# Fitting a nanobody to a ribosome hibernation-promoting factor

The starting design is a 118-residue nanobody that sits against a helix and a strand of its target, a gammaproteobacterial ribosome hibernation-promoting factor of the HPF/YfiA family.

Target: MDVTDALRDYVGEKLSRLERHFDKITNVQVIMEVEKLKQKIEATLRIAGGEIVANAEHEDMYAAIDLLIDKLDRQ

Starting design: EVQLVESGGGLVQPGGSLRLSCTASGMDVTKYEIGWYRQAPGNQRELAATITNKGYEIYADSVKGRFTISRDKNTVYLQMNSLKPEDTAVYYCHLYIKDPYGYSSHYWGQGTQVTVSS

The two are predicted to dock like this:
């Protein structure tokens, strides 16, 4: 499965809303892997004082993105 | 009319590096999503790397840690390091514009060939 416009738009919107919870994010890198039965996503946020890394996987990529955002939000 | 001109492809040995450039004439690409897709013979075109309109970098897992995307006002770059034979493909510059009504516009360059072979 391809990384669709809808997926890229979805992750971008979720990360944009998450940005309010962190001081001065200087860079955001997202890695997506689309497998037949397993969708994987990893994000690295560069902030003042370091990096925050989280990853998630699920059968559905939208669910994987939601899990990722939850993990980042808890940090 | 948006025109995308790629350059920087070529033949390189495994482990080598190339830097692709794509210039969007008359346009500030930092306001939109722009990036790189690739297509090997017999395969579907797939994402390699892109930068969203908010500046978030998105990479395929297959290029993790080896490719770095960047941009300036009218040009997007793809630095490709530690190249492997499986990176052999035509690399296409891709500009994605989503209008306020939810319609999307996609613009593609003509592609630049990258060949990784000993």
């Amino acid at each position: 499965m391809d990384v669709t416009d809808a997926l890229r738009d979805y992750v971008g919107e979720k990360l944009s809303r998450l940005e309010r919870h962190f001081d001065k994010i200087t860079n955001v890198q997202v890695i997506m892997e689309v497998e037949k039965l397993k969708q994987k996503i990893e994000a690295t946020l560069r902030i003042a004082g370091g990096e925050i890394v989280a990853n998630a996987e699920h059968e559905d990529m939208y669910a994987a993105i939601d899990l990722l955002i939850d993990k980042l939000d808890r940090q | 009319e948006v025109q995308l001109v790629e350059s920087g492809g070529g033949l390189v040995q495994p482990g080598g590096s190339l830097r692709l450039s794509c210039t969007a004439s008359g346009m500030d690409v930092t306001k939109y999503e722009i990036g790189w897709y690739r297509q090997a013979p017999g395969n579907q075109r797939e994402l390699a790397a892109t930068i969203t309109n908010k500046g978030y970098e998105i990479y395929a897992d297959s290029v993790k840690g080896r490719f770095t995307i960047s941009r300036d006002k009218n040009t997007v770059y793809l630095q490709m390091n530690s190249l492997k034979p499986e990176d052999t493909a035509v690399y296409y510059c891709h500009l994605y514009i989503k209008d306020p009504y939810g319609y999307s516009s996609h613009y593609w360059g003509q592609g630049t060939q990258v060949t990784v072979s000993s």

All structures and changes in binding here are computed, not measured. Numbering is sequential along each chain, and residues are the binder's unless marked as the target's.

Glu57 and Tyr59 in CDR2, the second binding loop, join framework Asp61 in pairing backbone to backbone with the target strand. Tyr56 lies between that strand and the helix, while Glu33 and Lys98 form salt bridges with target Arg8 and Asp9, respectively. Each candidate is built from the best design so far, called the parent.

## 1. Positions 33 and 106

Glu33 pairs with target Arg8, and His106 hydrogen-bonds to target Asp5. With tryptophan in place of Glu33 and arginine in place of His106, does the binder become less sticky?

Prediction: Yes, far less, with no reliable binding pose. Losing the salt bridge may contribute.

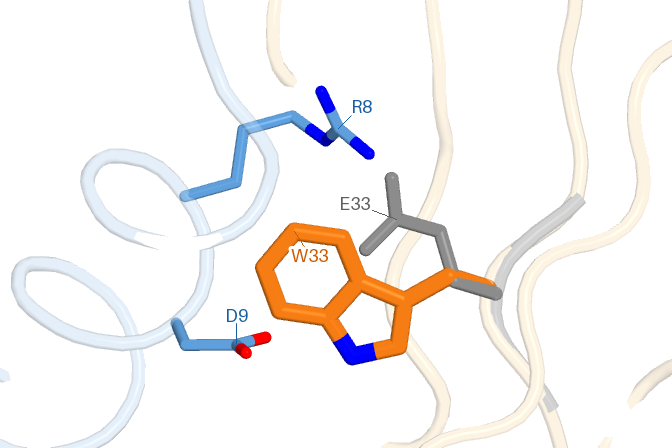
Tryptophan (orange) in place of Glu33 (gray) is overlaid on the parent's pose beside target Arg8 and Asp9 (blue). In every panel, a dashed line is a polar contact in that particular model; the text goes by what most predictions agree on, which may be fewer bonds.

## 2. Positions 31, 33, 56 and 57

Lys31 has no steady contact, whereas Glu33 meets target Arg8, Tyr56 target Glu19, and Glu57 target Asn27 and Gln29. Does putting tyrosine, aspartate, phenylalanine and threonine in their respective places reduce affinity?

Prediction: Yes, sharply, leaving no dependable pose. Shorter side chains may fail to reach their polar partners.

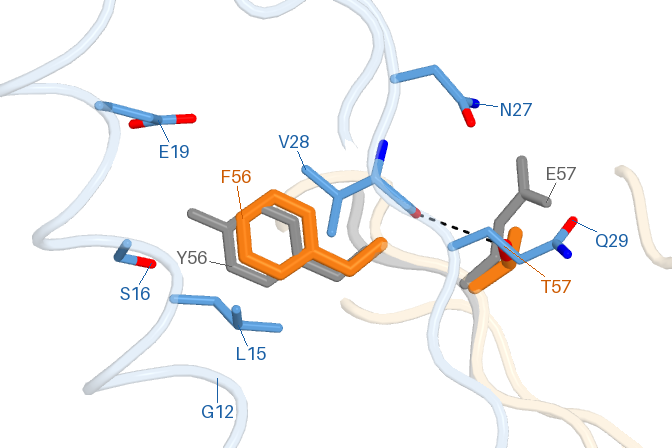
Phenylalanine 56 and threonine 57 appear with target Glu19, Asn27 and Gln29.

## 3. Positions 55 and 56

Gly55 grazes target Val28, which Tyr56 rests against. Would tyrosine in place of Gly55 and aspartate in place of Tyr56 leave binding unaffected?

Prediction: No, it drops steeply, and the pose is uncertain. Aspartate probably suits this partly hydrophobic spot poorly.

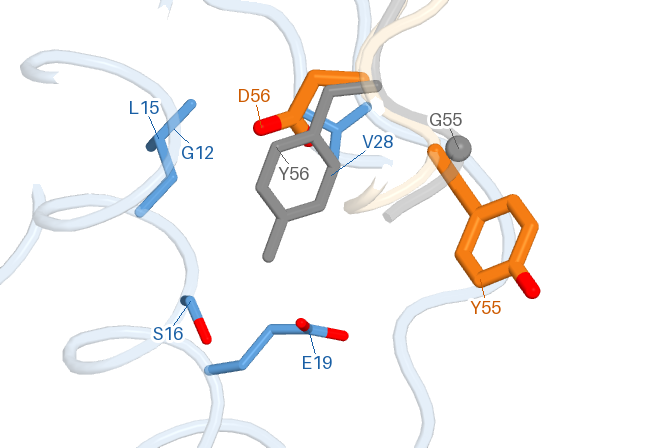
Tyrosine 55 and aspartate 56 are overlaid near target Leu15, Glu19 and Val28.

## 4. Positions 54, 56, 98 and 104

Lys54 and Tyr56 touch target Ser16, Lys98 pairs with target Asp9, and Ser104 lacks a steady partner. With tyrosine, isoleucine, tyrosine and histidine in their respective places, is the binder less sticky?

Prediction: Yes, much less, without a trustworthy pose. Removing both the ring at 56 and a salt bridge could explain it.

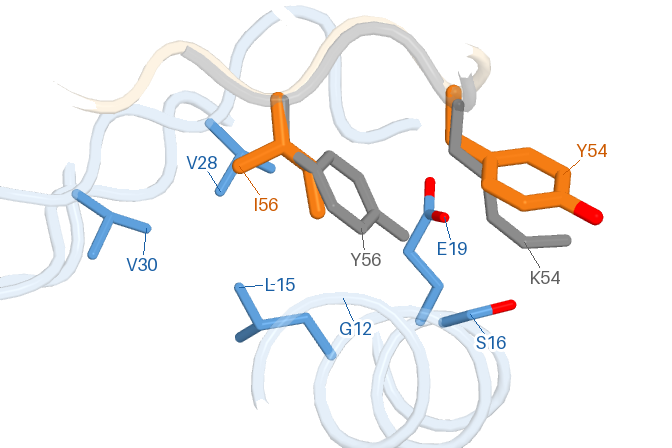
Tyrosine 54 and isoleucine 56 are overlaid near target Gly12, Ser16 and Val28.

## 5. Positions 31 and 104

Neither Lys31 nor Ser104 steadily touches the target. Do tyrosine in place of Lys31 and asparagine in place of Ser104 reduce affinity?

Prediction: No, they raise it, and this candidate becomes the parent. Neither gains a steady contact, so the contacts offer no explanation.

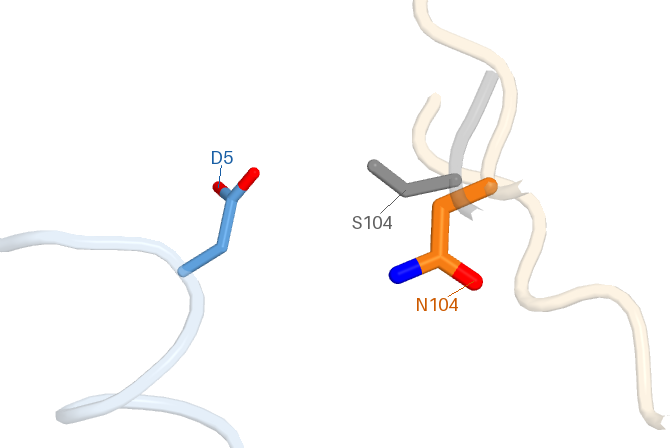
Asparagine in place of Ser104 appears with target Asp5.

## 6. Positions 56 to 59

Tyr56, Glu57, Ile58 and Tyr59 line the target strand. Would arginine, aspartate, threonine and serine in their respective places leave binding unaffected?

Prediction: No, it falls greatly, and no convincing pose emerges. Backbone pairing probably needs support from the side chains.

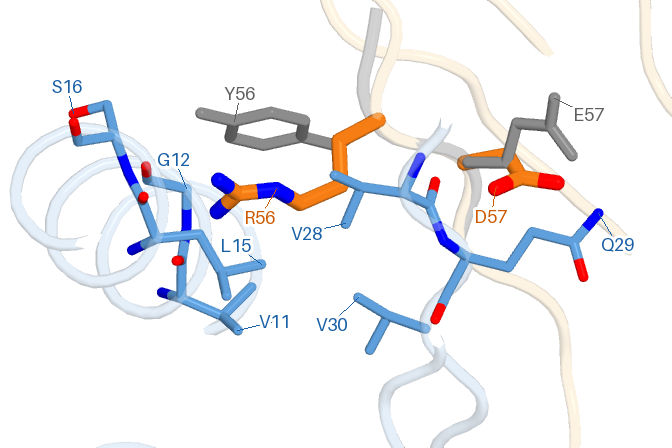
Arginine 56 and aspartate 57 are overlaid near target Leu15, Val28 and Gln29.

## 7. Positions 30 and 96

Thr30 has no steady contact; Tyr96 touches target Asp5 and hydrogen-bonds to target Asp9. With serine in place of Thr30 and arginine in place of Tyr96, is the binder less sticky?

Prediction: No, it is stickier, and both replacements carry forward. Arg96 forms salt bridges with both aspartates, plausibly outweighing repulsion from target Arg8. Lys54 also gains contact with target Gly12. Ser30 has no steady partner, though its effect is not isolated.

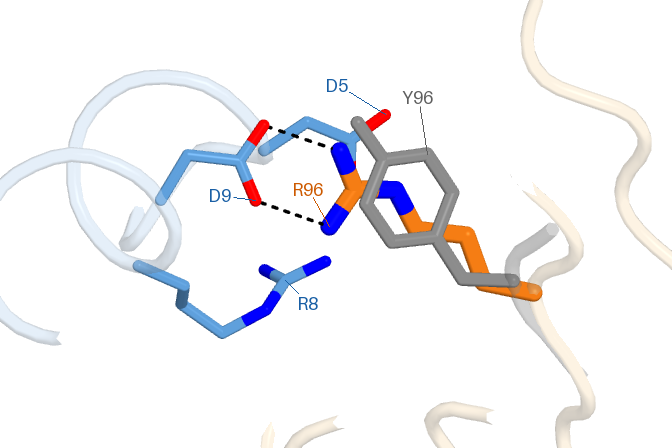
Arginine in place of Tyr96 appears with target Asp5, Arg8 and Asp9.

## 8. Positions 56, 59, 104 and 106

Tyr56 touches the target helix and Tyr59 the strand; Asn104 brushes target Asp5, to which His106 hydrogen-bonds. Do asparagine, tryptophan, arginine and arginine in their respective places reduce affinity?

Prediction: Yes, severely, with the pose unresolved. Asparagine may be too small to reproduce Tyr56's packing.

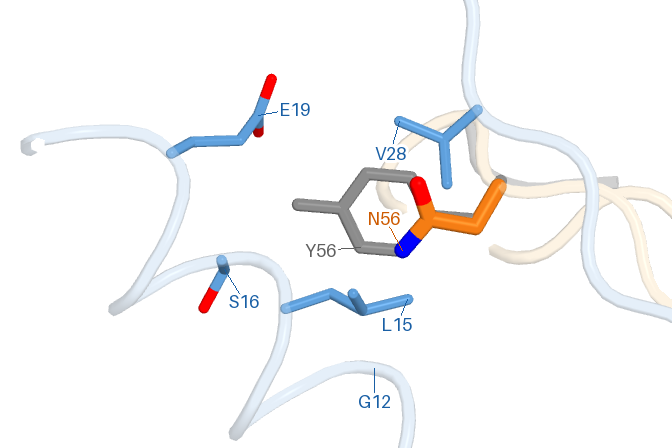
Asparagine in place of Tyr56 is overlaid near target Leu15, Glu19 and Val28.

## 9. Positions 59 and 98

Tyr59 lies against target Gln29, and Lys98 pairs with target Asp9. Would arginine in place of Tyr59 and proline in place of Lys98 leave binding unaffected?

Prediction: No, it drops sharply. Arg59 keeps the backbone pairing, but the packing against target Gln29, Glu57's hydrogen bond to that residue and the salt bridge at 98 all vanish. Any of these losses could matter.

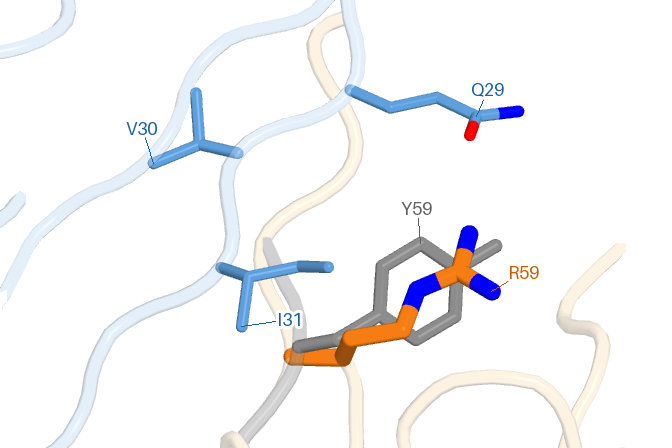
Arginine in place of Tyr59 appears with target Gln29, Val30 and Ile31.

## 10. Positions 32 and 101

Tyr32 and Tyr101 lack steady target contacts. With asparagine in place of Tyr32 and glycine in place of Tyr101, is the binder less sticky?

Prediction: No, about equally sticky, and the parent stays. Neither new residue engages the target, which may be why.

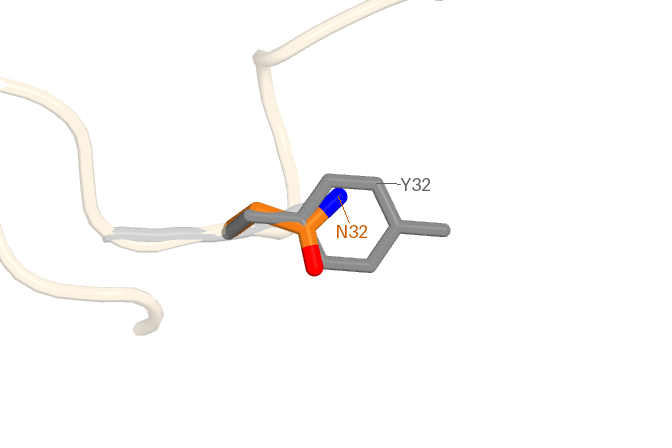
Asparagine in place of Tyr32 appears with no target residue nearby.

## 11. Positions 54, 56, 57 and 96

Lys54 now pairs with target Glu13, Tyr56 and Glu57 hold target Val28, and Arg96 bridges target Asp5 and Asp9. Do arginine, asparagine, serine and isoleucine in their respective places reduce affinity?

Prediction: Yes, greatly, and the binder cannot be placed reliably. Lost ring packing and charge pairing are plausible causes.

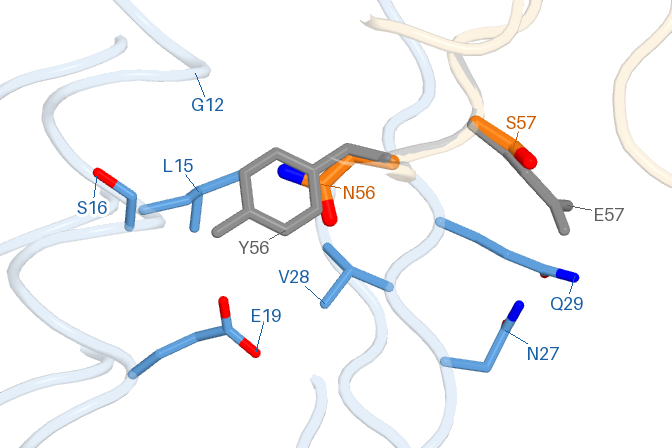
Asparagine 56 and serine 57 are overlaid near target Glu19, Val28 and Gln29.

## 12. Positions 56, 57, 58 and 106

Tyr56 hydrogen-bonds to target Glu19 and Glu57 to target Asn27; Ile58 touches target Met32, and His106 target Asp5. Would phenylalanine, leucine, alanine and tyrosine in their respective places leave binding unaffected?

Prediction: No, it falls steeply, with no clear pose. The new side chains at 56 and 57 cannot hydrogen-bond, which likely contributes.

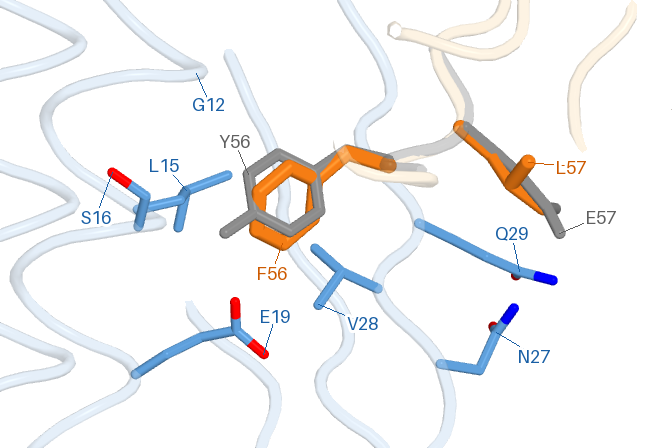
Phenylalanine 56 and leucine 57 are overlaid near target Glu19, Asn27 and Gln29.

## 13. Positions 56 and 57

Tyr56 hydrogen-bonds to the target's Glu19 and Ser16 backbone, and Glu57 to its Asn27 and Gln29. With phenylalanine in place of Tyr56 and threonine in place of Glu57, is the binder less sticky?

Prediction: Yes, far less. Backbone pairing and most ring packing survive, and Thr57 adds a bond to the backbone of target Val28. The four original hydrogen bonds disappear, suggesting that they matter collectively.

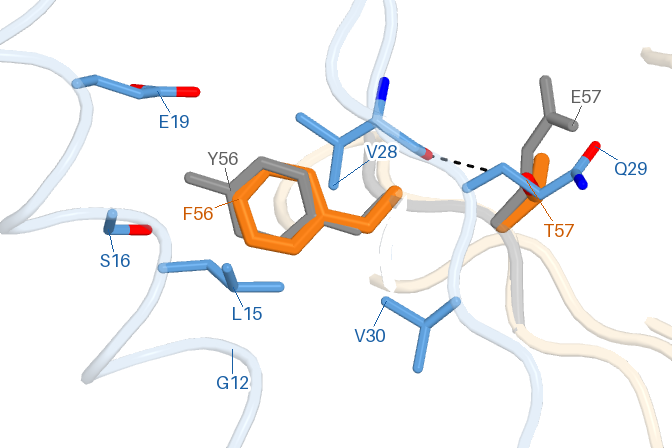
Phenylalanine 56 and threonine 57 appear with target Ser16, Glu19, Val28 and Gln29.

## 14. Positions 56 and 58

Tyr56 hydrogen-bonds to the target helix, and Ile58 touches target Arg8 and Met32. Do phenylalanine in place of Tyr56 and leucine in place of Ile58 reduce affinity?

Prediction: Yes, they reduce it. Leu58 keeps both contacts and adds target Val30, while Lys54 loses target Ser16. Phe56 still packs but makes no hydrogen bonds, so the missing hydroxyl is a likely cause.

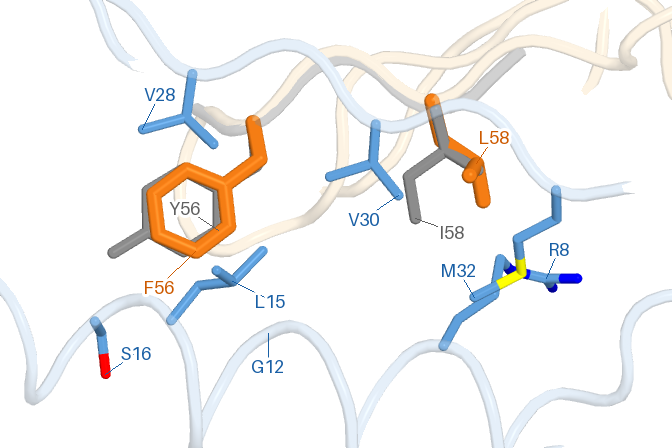
Phenylalanine 56 and leucine 58 appear with target Arg8, Leu15, Val30 and Met32.

## 15. Positions 32, 94, 100 and 103

Tyr32, His94, Pro100 and Tyr103 make no steady target contacts. Would asparagine, glutamine, arginine and lysine in their respective places leave binding unaffected?

Prediction: No, it rises, and all four carry forward. Only Gln94 even grazes the target, at its Arg8, but Asn104 gains a hydrogen bond to target Asp5. The benefit may come indirectly from a shift in the CDR3 loop.

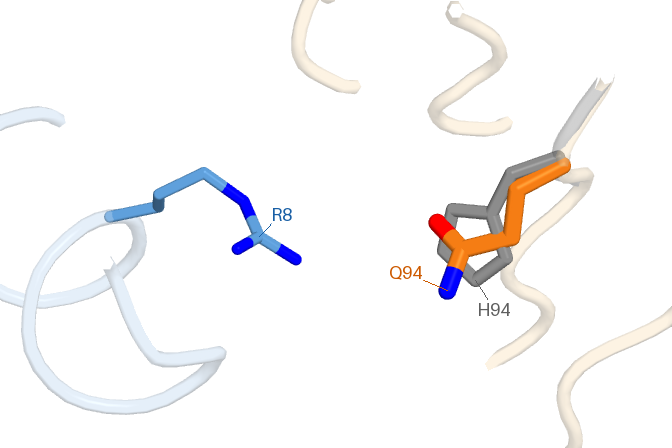
Glutamine in place of His94 appears with target Arg8.

## 16. Positions 56 and 58

Tyr56 spans the target's helix and strand, and Ile58 touches target Arg8 and Met32. With valine in place of Tyr56 and threonine in place of Ile58, is the binder less sticky?

Prediction: Yes, less sticky. Thr58 keeps both contacts, but Val56 touches only target Val28, apparently too short to span the gap. Tyr37 also loses its bond to target Arg8, and Lys54 some helix packing.

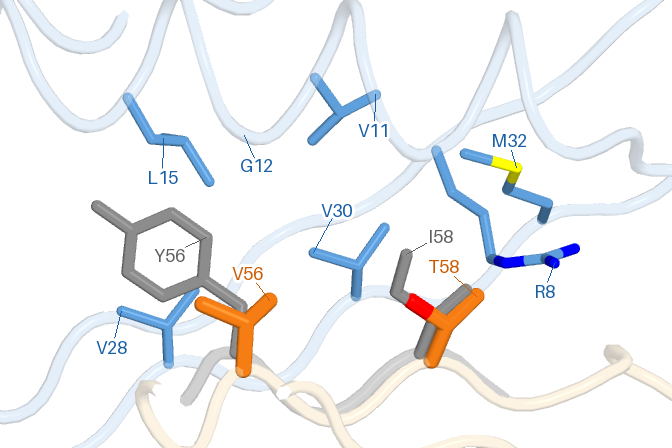
Valine 56 and threonine 58 appear with target Arg8, Val28 and Met32.

## 17. Positions 56, 58, 59 and 96

Tyr56, Ile58 and Tyr59 contact the target strand, and Arg96 pairs with target Asp5 and Asp9. Do leucine, tyrosine, serine and aspartate in their respective places reduce affinity?

Prediction: Yes, drastically, with no credible pose. Asp96 probably repels the target aspartates, compounding the changes in CDR2.

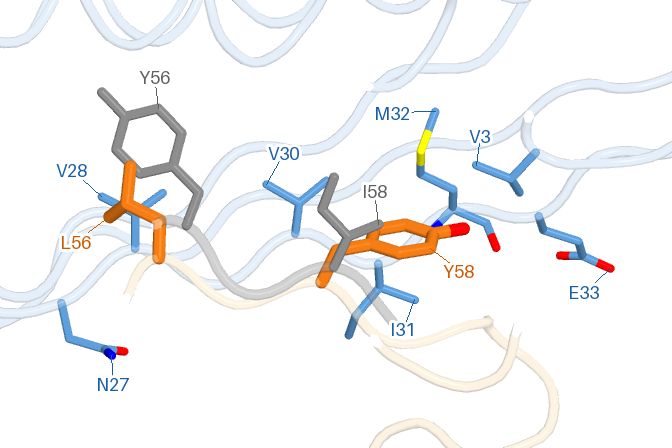
Leucine 56 and tyrosine 58 are overlaid near target Val28, Val30 and Met32.

## What the target wants

Candidate 15 is the best overall, with far better predicted binding than the start. It carries the replacements Ser30, Tyr31, Asn32, Gln94, Arg96, Arg100, Lys103 and Asn104.

Final design: EVQLVESGGGLVQPGGSLRLSCTASGMDVSYNEIGWYRQAPGNQRELAATITNKGYEIYADSVKGRFTISRDKNTVYLQMNSLKPEDTAVYYCQLRIKDRYGKNSHYWGQGTQVTVSS

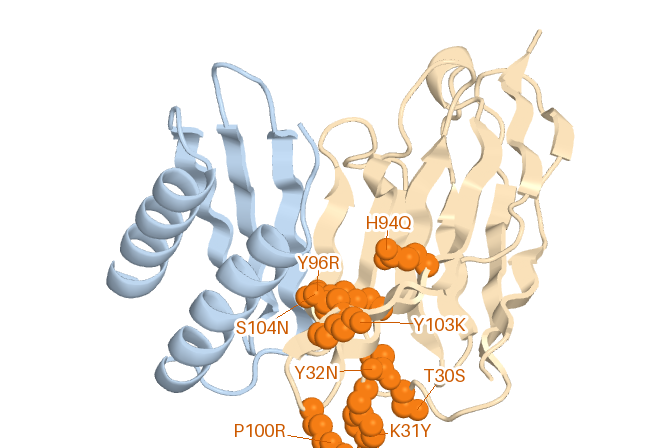
The final complex shows the target in pale blue, the binder in pale orange and the changed side chains as orange spheres.

The predictions favor an intact CDR2: a ring with a hydroxyl at 56, a long hydrogen-bonding side chain at 57, and Ile58 and Tyr59 packed along the target strand. Every candidate replacing Tyr56 fares worse, although none changes it alone.

Along the helix they favor complementary charges: Glu33 for target Arg8, Lys54 for target Glu13, and Arg96 and Lys98 for the patch formed by target Asp5 and Asp9. Polar Asn104 and His106 add hydrogen bonds to target Asp5. The predictions argue against shrinking position 56, stripping CDR2 of its hydrogen-bonding groups, or removing positive charge opposite the target's aspartates.